The surface this nanobody covers is helical, and it mixes the charged side chains of arginine and glutamate with small alanines and larger nonpolar residues. It belongs to FliT, a flagellar protein from Gammaproteobacteria.

Target sequence: MLQLVSTGSLDNQDCEQMQVSRKRFRLAKLLRSTEEILNRAQQGDWETVEKLEHLRQMELAICFAETDHDDSPEIIEALAALVHMNKEITRLVEEARNRLVDQQQAKEVRQQAARSYEWED

Starting nanobody: QVQLQESGGGLVQPGGSLRLSCAASGFLSSLSFARWYRQAPGEEREFVAFILISSGLTNYADSVKGRFTISRDNGKNTLYLQMNSLKPEDTAVYFCVAVTRGLRSSWGQGTQVTVSS

Computed backbone of the complex, before any changes:
Amino acid sequence: MLQLVSTGSLDNQDCEQMQVSRKRFRLAKLLRSTEEILNRAQQGDWETVEKLEHLRQMELAICFAETDHDDSPEIIEALAALVHMNKEITRLVEEARNRLVDQQQAKEVRQQAARSYEWED
Amino acid sequence: QVQLQESGGGLVQPGGSLRLSCAASGFLSSLSFARWYRQAPGEEREFVAFILISSGLTNYADSVKGRFTISRDNGKNTLYLQMNSLKPEDTAVYFCVAVTRGLRSSWGQGTQVTVSS
């Protein structure tokens, strides 16, 4: 392996390895927090989902801003996993929100049928 | 690092089924996610299936949806790919890939699946 190990190359390699390690560490932490959000969403614990989403918001932006087409395969696969988890979290949140809207509409229909109450939107 | 060993490949007729196994050298709970890839001769590796180890969330390539199922058995530290309704275009070497919670990947050696009449 001839590339090398020239003196200047060694210093540059060490710096790039530190940056890759920081990206990897940051992304690993983000994946773990996103896994917790997904777990709480599957349990219907929406208060915790909202708090944890707020807490990870900056880190999410940083990780995607650091994305580079030269990223290692593991980083690219981890970003894809993050995207898959975010889509599922969104689906679960939208499903829960739609259920609440349907419950409110059913409540309004019962109240209108009883001729007792009207609601503002 | 986690070492992976695939098994269960072989020759099968169109419309048949196979179950691939991917035995891990450590606990599956140390992994973040796993994937199956496949590669036919002269082609690039193709994504097949994904599973998130913690929740069981799965995703599949469109070409295998409804026919293939990825799963895991934490007690046996083994990942599976159940392949039903196999077609000649499913012929490939199938690779199991696991990614640790520290985002280090390990690849199995691959197992050959051949679908031929």

Residues are numbered sequentially along each chain, with no antibody numbering scheme. Nothing here is measured in a lab: the structures are predicted, and each effect is judged by how the prediction model scores the interface.

In the starting design, CDR1 reaches target E35 and the stretch from E77 to A81. CDR2 lies over target A81, H84, M85 and E88, and also touches E35. CDR3 meets target residues between R24 and R32, along with E74 and A78. Every replacement is made in the binder, and each step builds on the best design so far and is compared with it.

Step 1 makes the replacement S32Y in CDR1, and the result is superior by the score. The serine offers only a hydrogen bond to target E35. Tyrosine keeps that bond, adds another to the backbone of target L31, and packs against L31 as well. Binder S54 also gains a hydrogen bond to E35. A ring tipped with a hydroxyl probably suits this spot because nonpolar and polar partners sit side by side. Y32 is carried forward.

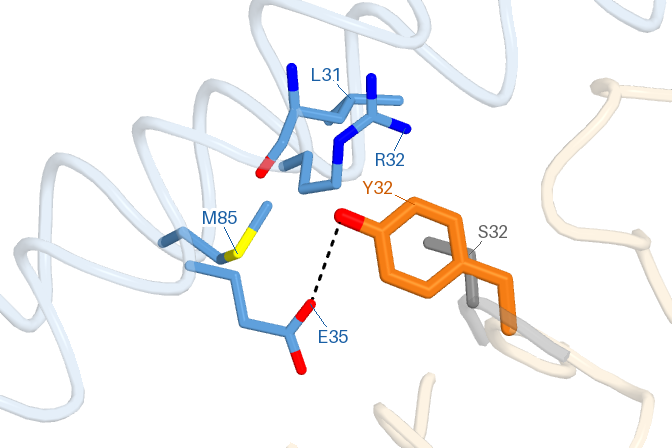
S32Y is shown near target L31, R32, E35 and M85, with the old side chain gray, the new one orange and target residues blue. Each close-up shows one of several predicted models, with close polar atoms joined by dashes; only those that persist from model to model count as bonds in the text.

Step 2, L103G in CDR3, is far inferior by the score. The leucine nestles among target R24, L27, A28, L31 and A78, a largely nonpolar patch. With glycine, the model cannot place the binder with confidence. Removing the side chain likely leaves the patch unfilled and may also loosen the loop. Leucine stays.

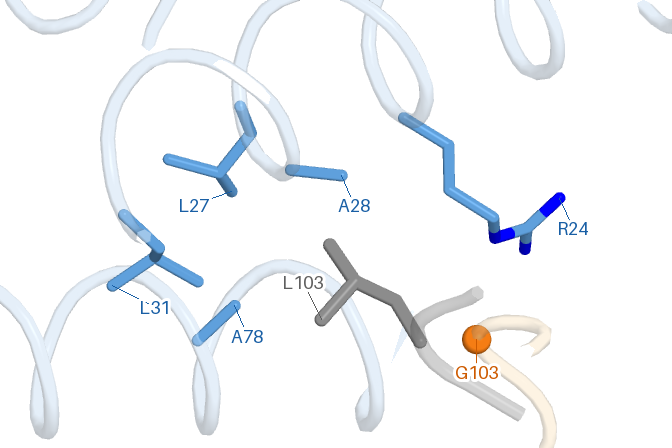
L103G is laid onto the earlier design's pose, beside target R24, L27, A28, L31 and A78.

Step 3 combines S54T, R101S and L103G, and the score rates the variant far inferior. Beforehand, binder S54 hydrogen-bonds to target E35, binder R101 forms a salt bridge with the same glutamate, and L103 fills its patch. Afterward there is no reliable binding arrangement. Since L103G does this much damage alone, we learn little about the other two replacements, and none is kept.

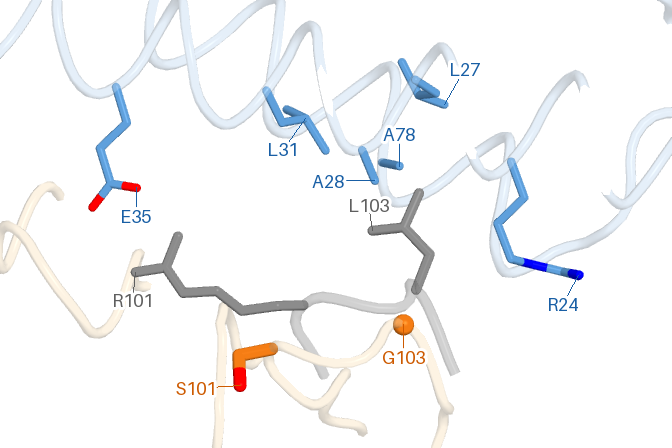
L103G and R101S are overlaid on the earlier design's pose, with target R24, L27, A28, L31, E35 and A78.

In step 4, S105A in CDR3 gives a design that is superior by the score. Serine both hydrogen-bonds to target E74 and packs against it, whereas alanine keeps only the packing. Elsewhere, binder V99 settles against target E77, and binder K65 comes near the similarly charged target K87. The contacts do not fully explain the gain, though a small nonpolar group may let the loop seat better. A105 joins the best design so far.

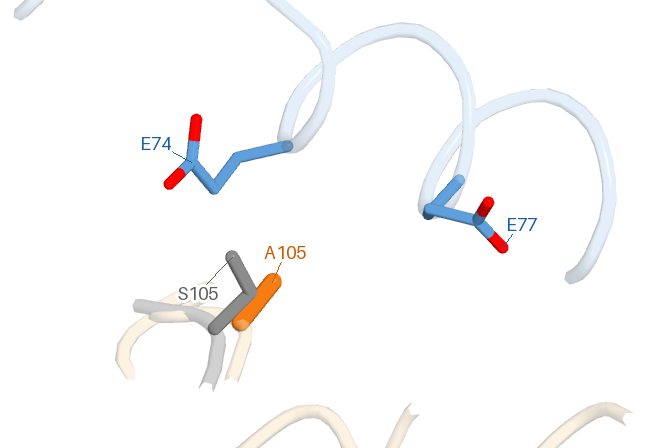
S105A is shown with target E74 and E77.

Step 5 tries Y32R, which proves inferior by the score. Arginine still packs on target L31 and forms a salt bridge with E35, but the tyrosine's hydrogen bond to the L31 backbone is gone. Binder F47 also loses its packing on target H84, while L103 gains a backbone hydrogen bond to target R24 and K65 moves away from K87. Complementary charge seems a poor trade for the ring's fit, perhaps because binder R101 already pairs with E35. Tyrosine is retained.

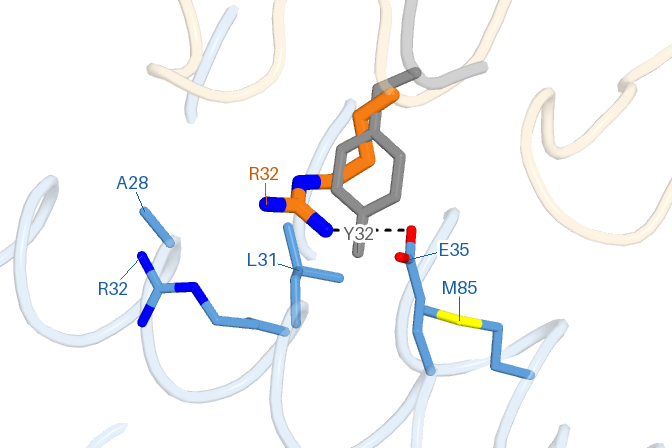
Y32R is shown among target A28, L31, R32, E35 and M85.

Step 6 introduces F33R, F50Y and S55N together, with a far inferior score. Binder F33 lies on target E77, A78 and A81, and binder F50 on A81 and H84, while S55 has no lasting contact. The variant cannot be docked convincingly. Making two nonpolar contact residues more polar is a plausible cause, but this step cannot apportion the blame. All three are discarded.

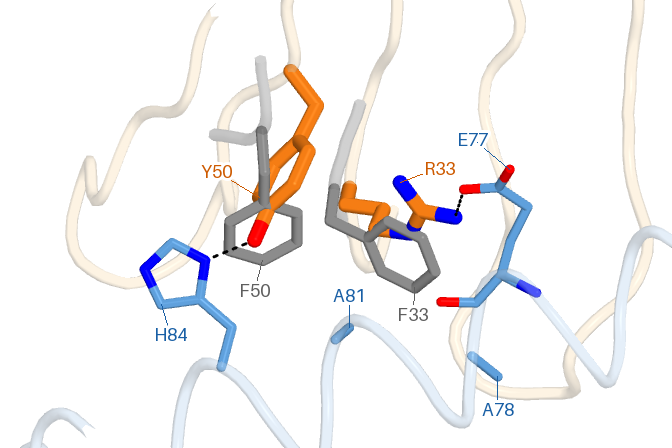
F33R and F50Y are shown with target E77, A78, A81 and H84.

With A105E in step 7, the design comes out far inferior by the score. The alanine rests against target E74, and with glutamate in its place the predicted complex becomes uncertain. A longer, negatively charged side chain would probably be both crowded and repelled here, with target E77 also nearby. Alanine stays.

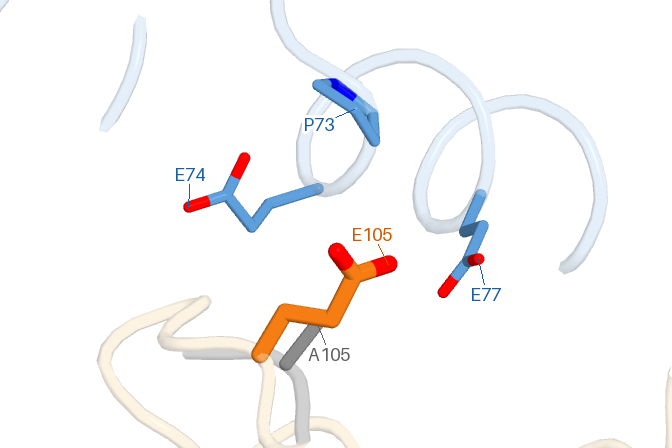
A105E is shown beside target P73, E74 and E77.

Step 8 is S54L in CDR2, and by the score it is inferior. Serine donates a hydrogen bond to target E35. Leucine cannot, and it finds no steady contact to make up for the loss. A purely nonpolar group may be poorly suited to the surroundings of this carboxylate. Serine is kept.

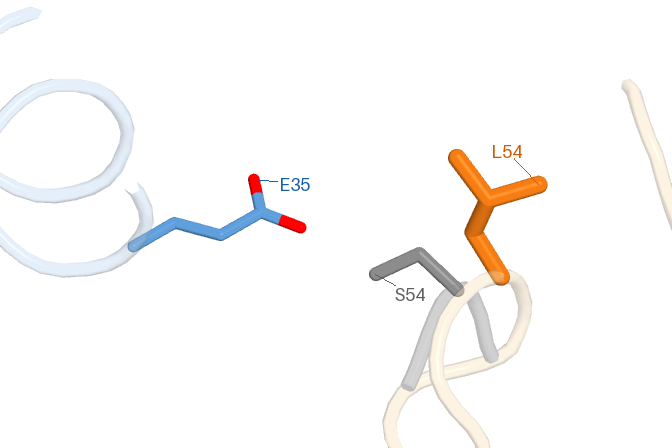
S54L is shown with target E35.

Step 9 brings together L57F, G102D and L103I, and the combination is superior by the score. In CDR2, leucine 57 packs on target M85 and E88, and phenylalanine extends that coverage to L38 and H84. Binder position 102 only grazes target R24, whether it is glycine or aspartate. Isoleucine 103 keeps target R24, A28 and A78, gives up L27 and L31, and picks up E74.

Beyond these sites, binder A105 gains a backbone hydrogen bond to target E74 and binder W107 packs on target P73. Binder F33 loses touch with target A78, and the approach of K65 to K87 disappears. The broader ring and a reseated CDR3 could both contribute, but no single replacement can be credited. All three are carried forward.

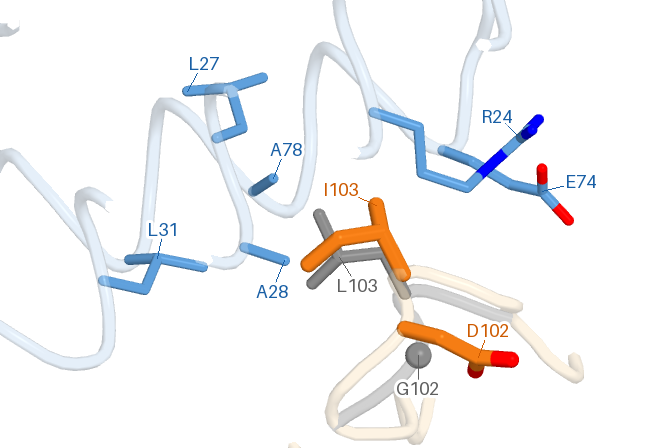
L103I and G102D are shown with target R24, L27, A28, L31, E74 and A78.

Step 10, I103V, leaves the score essentially level. Valine retains the isoleucine's contacts with target R24, A28, E74 and A78, and also touches L27. Taken with the glycine result, this suggests that the patch needs a nonpolar side chain but allows some latitude in its size. The best design so far keeps isoleucine.

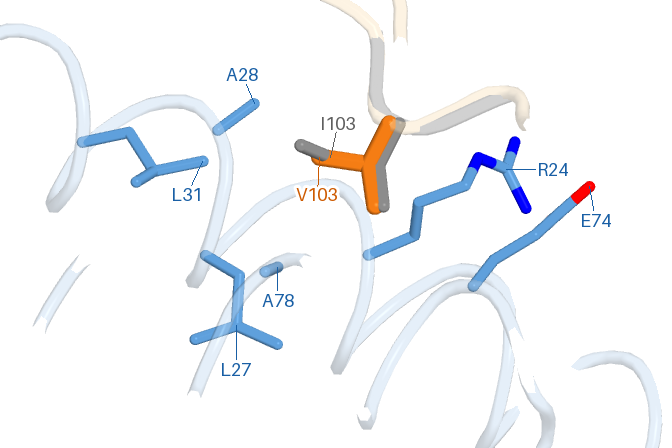
I103V is shown among target R24, L27, A28, L31, E74 and A78.

Step 11 changes CDR2 with F50H, L52N and F57Q, producing a variant far inferior by the score. The original residues form a nonpolar sheet of contacts: F50 on target A81 and H84, L52 on E35 and M85, and F57 on L38, H84, M85 and E88. With all three made polar, the model finds no trustworthy placement. The group probably matters for covering this surface, although the individual contributions are unresolved. The original three remain.

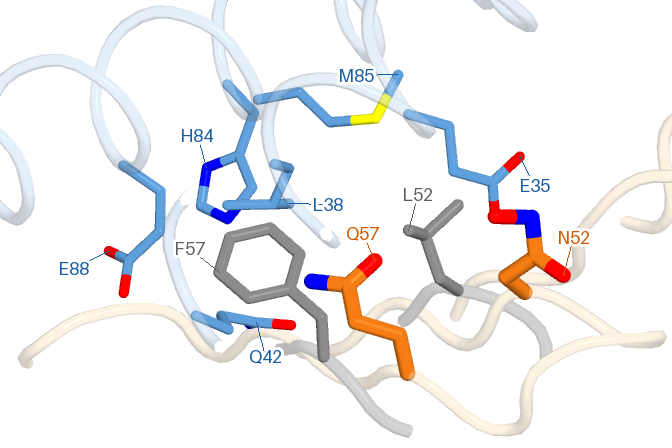
F57Q and L52N are shown with target E35, L38, Q42, H84, M85 and E88.

For S54K in step 12, the score is about unchanged. Lysine loses the serine's hydrogen bond to target E35 and forms no persistent contact of its own, while binder F57 slips off target H84. Leucine loses the same bond and fares worse, so the bond alone cannot explain both results. Lysine's charge may simply be more at home near a glutamate. S54 stays.

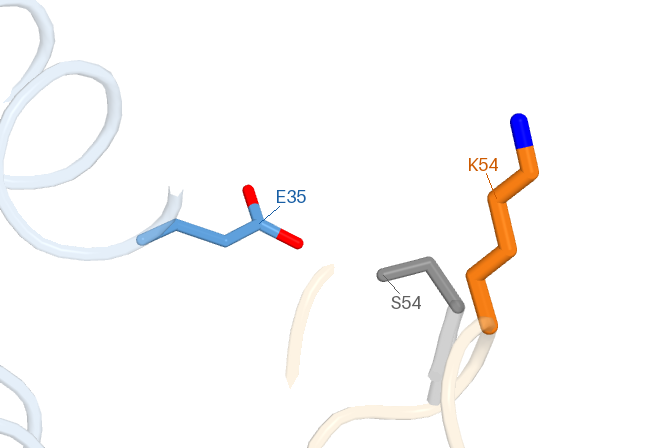
S54K is shown beside target E35.

Step 13 tests F33R alone, and the score marks it far inferior. The phenylalanine packs on target E77 and A81, and with arginine the binder has no dependable predicted position. A nearby glutamate might seem to invite a positive charge, but the site appears to need a flat nonpolar face over the small alanine. This replacement could by itself account for step 6. F33 is retained.

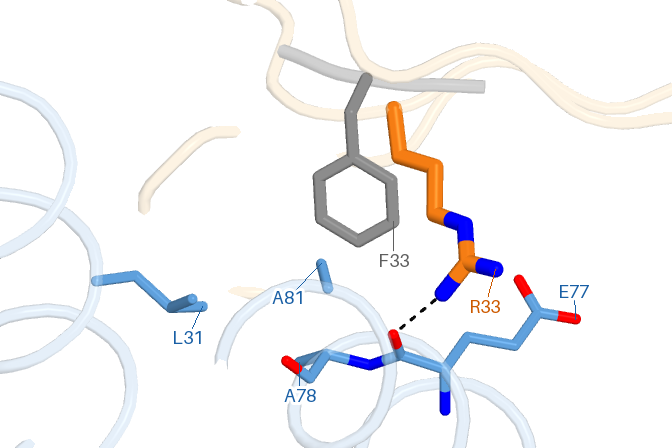
F33R is shown with target L31, E77, A78 and A81.

Step 14 enlarges a ring with F57W and is neither superior nor inferior by the score. Tryptophan covers the same target residues as phenylalanine, namely L38, H84, M85 and E88, while binder N59 loses its packing on H84. There seems to be room for the larger ring, but it reaches no new partner. Phenylalanine is kept.

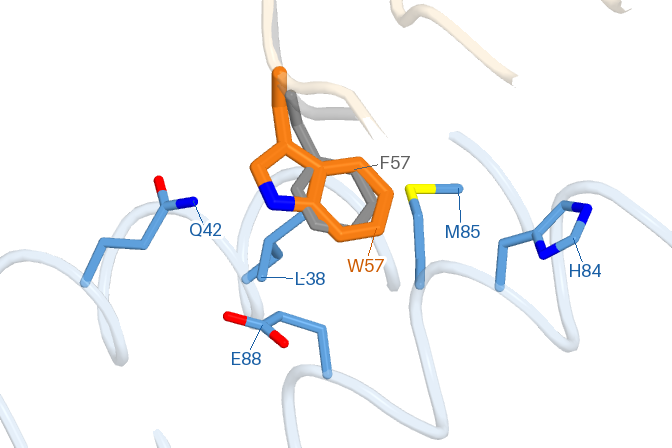
F57W is shown against target L38, Q42, H84, M85 and E88.

In step 15, R104S in CDR3 scores much the same as the best design so far. The arginine sits near target R24, a pairing of like charges, whereas serine only brushes target E74. Binder F33 regains target A78, but A105 loses its backbone hydrogen bond to E74. Either the repulsion is mild or these shifts offset its removal. R104 remains.

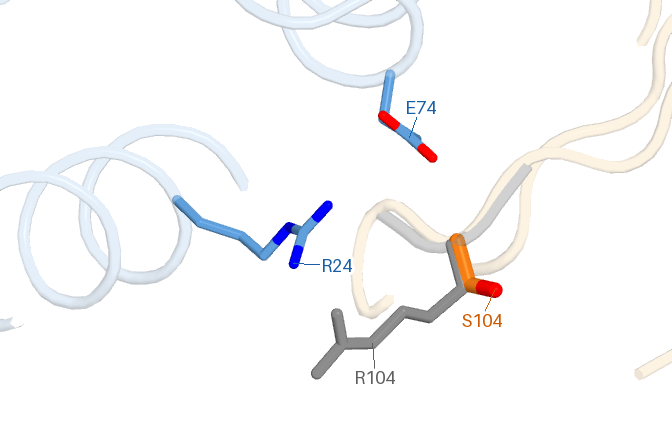
R104S is shown with target R24 and E74.

Step 16 makes R35G in CDR1, and the outcome is far inferior by the score. This binder arginine does three jobs: it forms a salt bridge with target E77, packs on A80 and hydrogen-bonds to H84. Glycine can do none of them, and the model no longer settles on a binding mode. The arginine's reach and charge probably both matter, though glycine might also destabilize the nanobody locally. R35 stays.

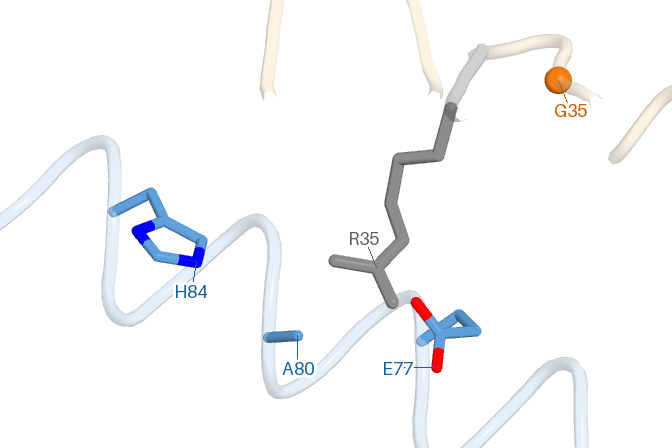
R35G is shown with target E77, A80 and H84.

Step 17 examines F50Y on its own, and it is far inferior by the score. Tyrosine packs on target A81 and H84 just as phenylalanine does, while neighboring binder L52 loses its contact with target M85. That modest change hardly explains so large a drop. One possibility is that the added hydroxyl lacks room or a polar partner and disturbs the packing around it. F50 is kept.

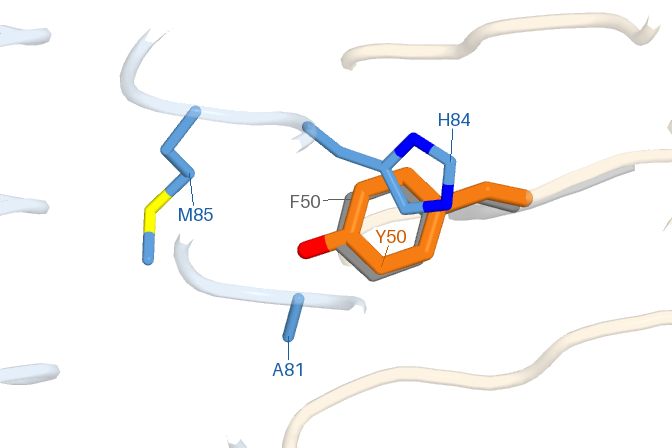
F50Y is shown beside target A81, H84 and M85.

The best design overall is the one from step 9, which carries S32Y, L57F, G102D, L103I and S105A. It is far superior to the starting design by the score, and its interface is predicted with confidence.

Final nanobody: QVQLQESGGGLVQPGGSLRLSCAASGFLSSLYFARWYRQAPGEEREFVAFILISSGFTNYADSVKGRFTISRDNGKNTLYLQMNSLKPEDTAVYFCVAVTRDIRASWGQGTQVTVSS

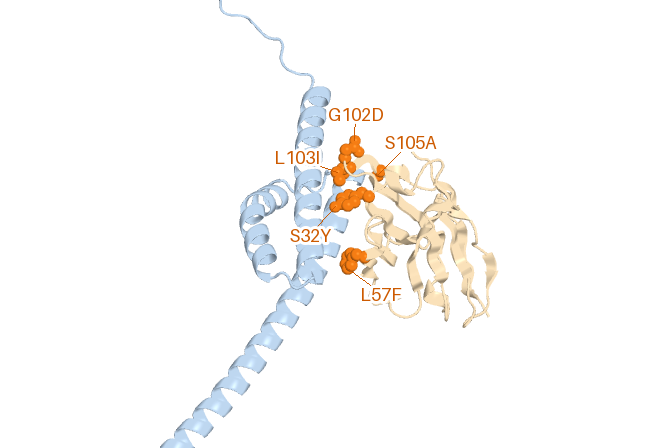
The whole final complex is shown with the target pale blue, the binder pale orange and the side chains that differ from the start as orange spheres.

For this surface of FliT, the predictions favor a nonpolar core with a few well-placed polar contacts. Phenylalanines at binder positions 33 and 50 cover target A81 and its neighbors. L52 and an aromatic residue at 57, either phenylalanine or tryptophan, continue that cover over target M85. Position 103 needs an aliphatic side chain against target A28 and A78, with isoleucine and valine about equal. Among the polar contacts, binder R35 spans target E77 and H84, and Y32 joins target L31 and E35, the latter also met by binder R101 and S54. Position 105 does best with a small, uncharged alanine against target E74, while 104 accepts arginine or serine.

The predictions argue against glycine at binder position 35 or 103, arginine at 32 or 33, tyrosine at 50, leucine at 54, glutamate at 105, and making the CDR2 contact residues polar all at once. Although the target offers many glutamates, the modelled interface favors positive charge only in particular places, and not at the expense of a well-fitted ring.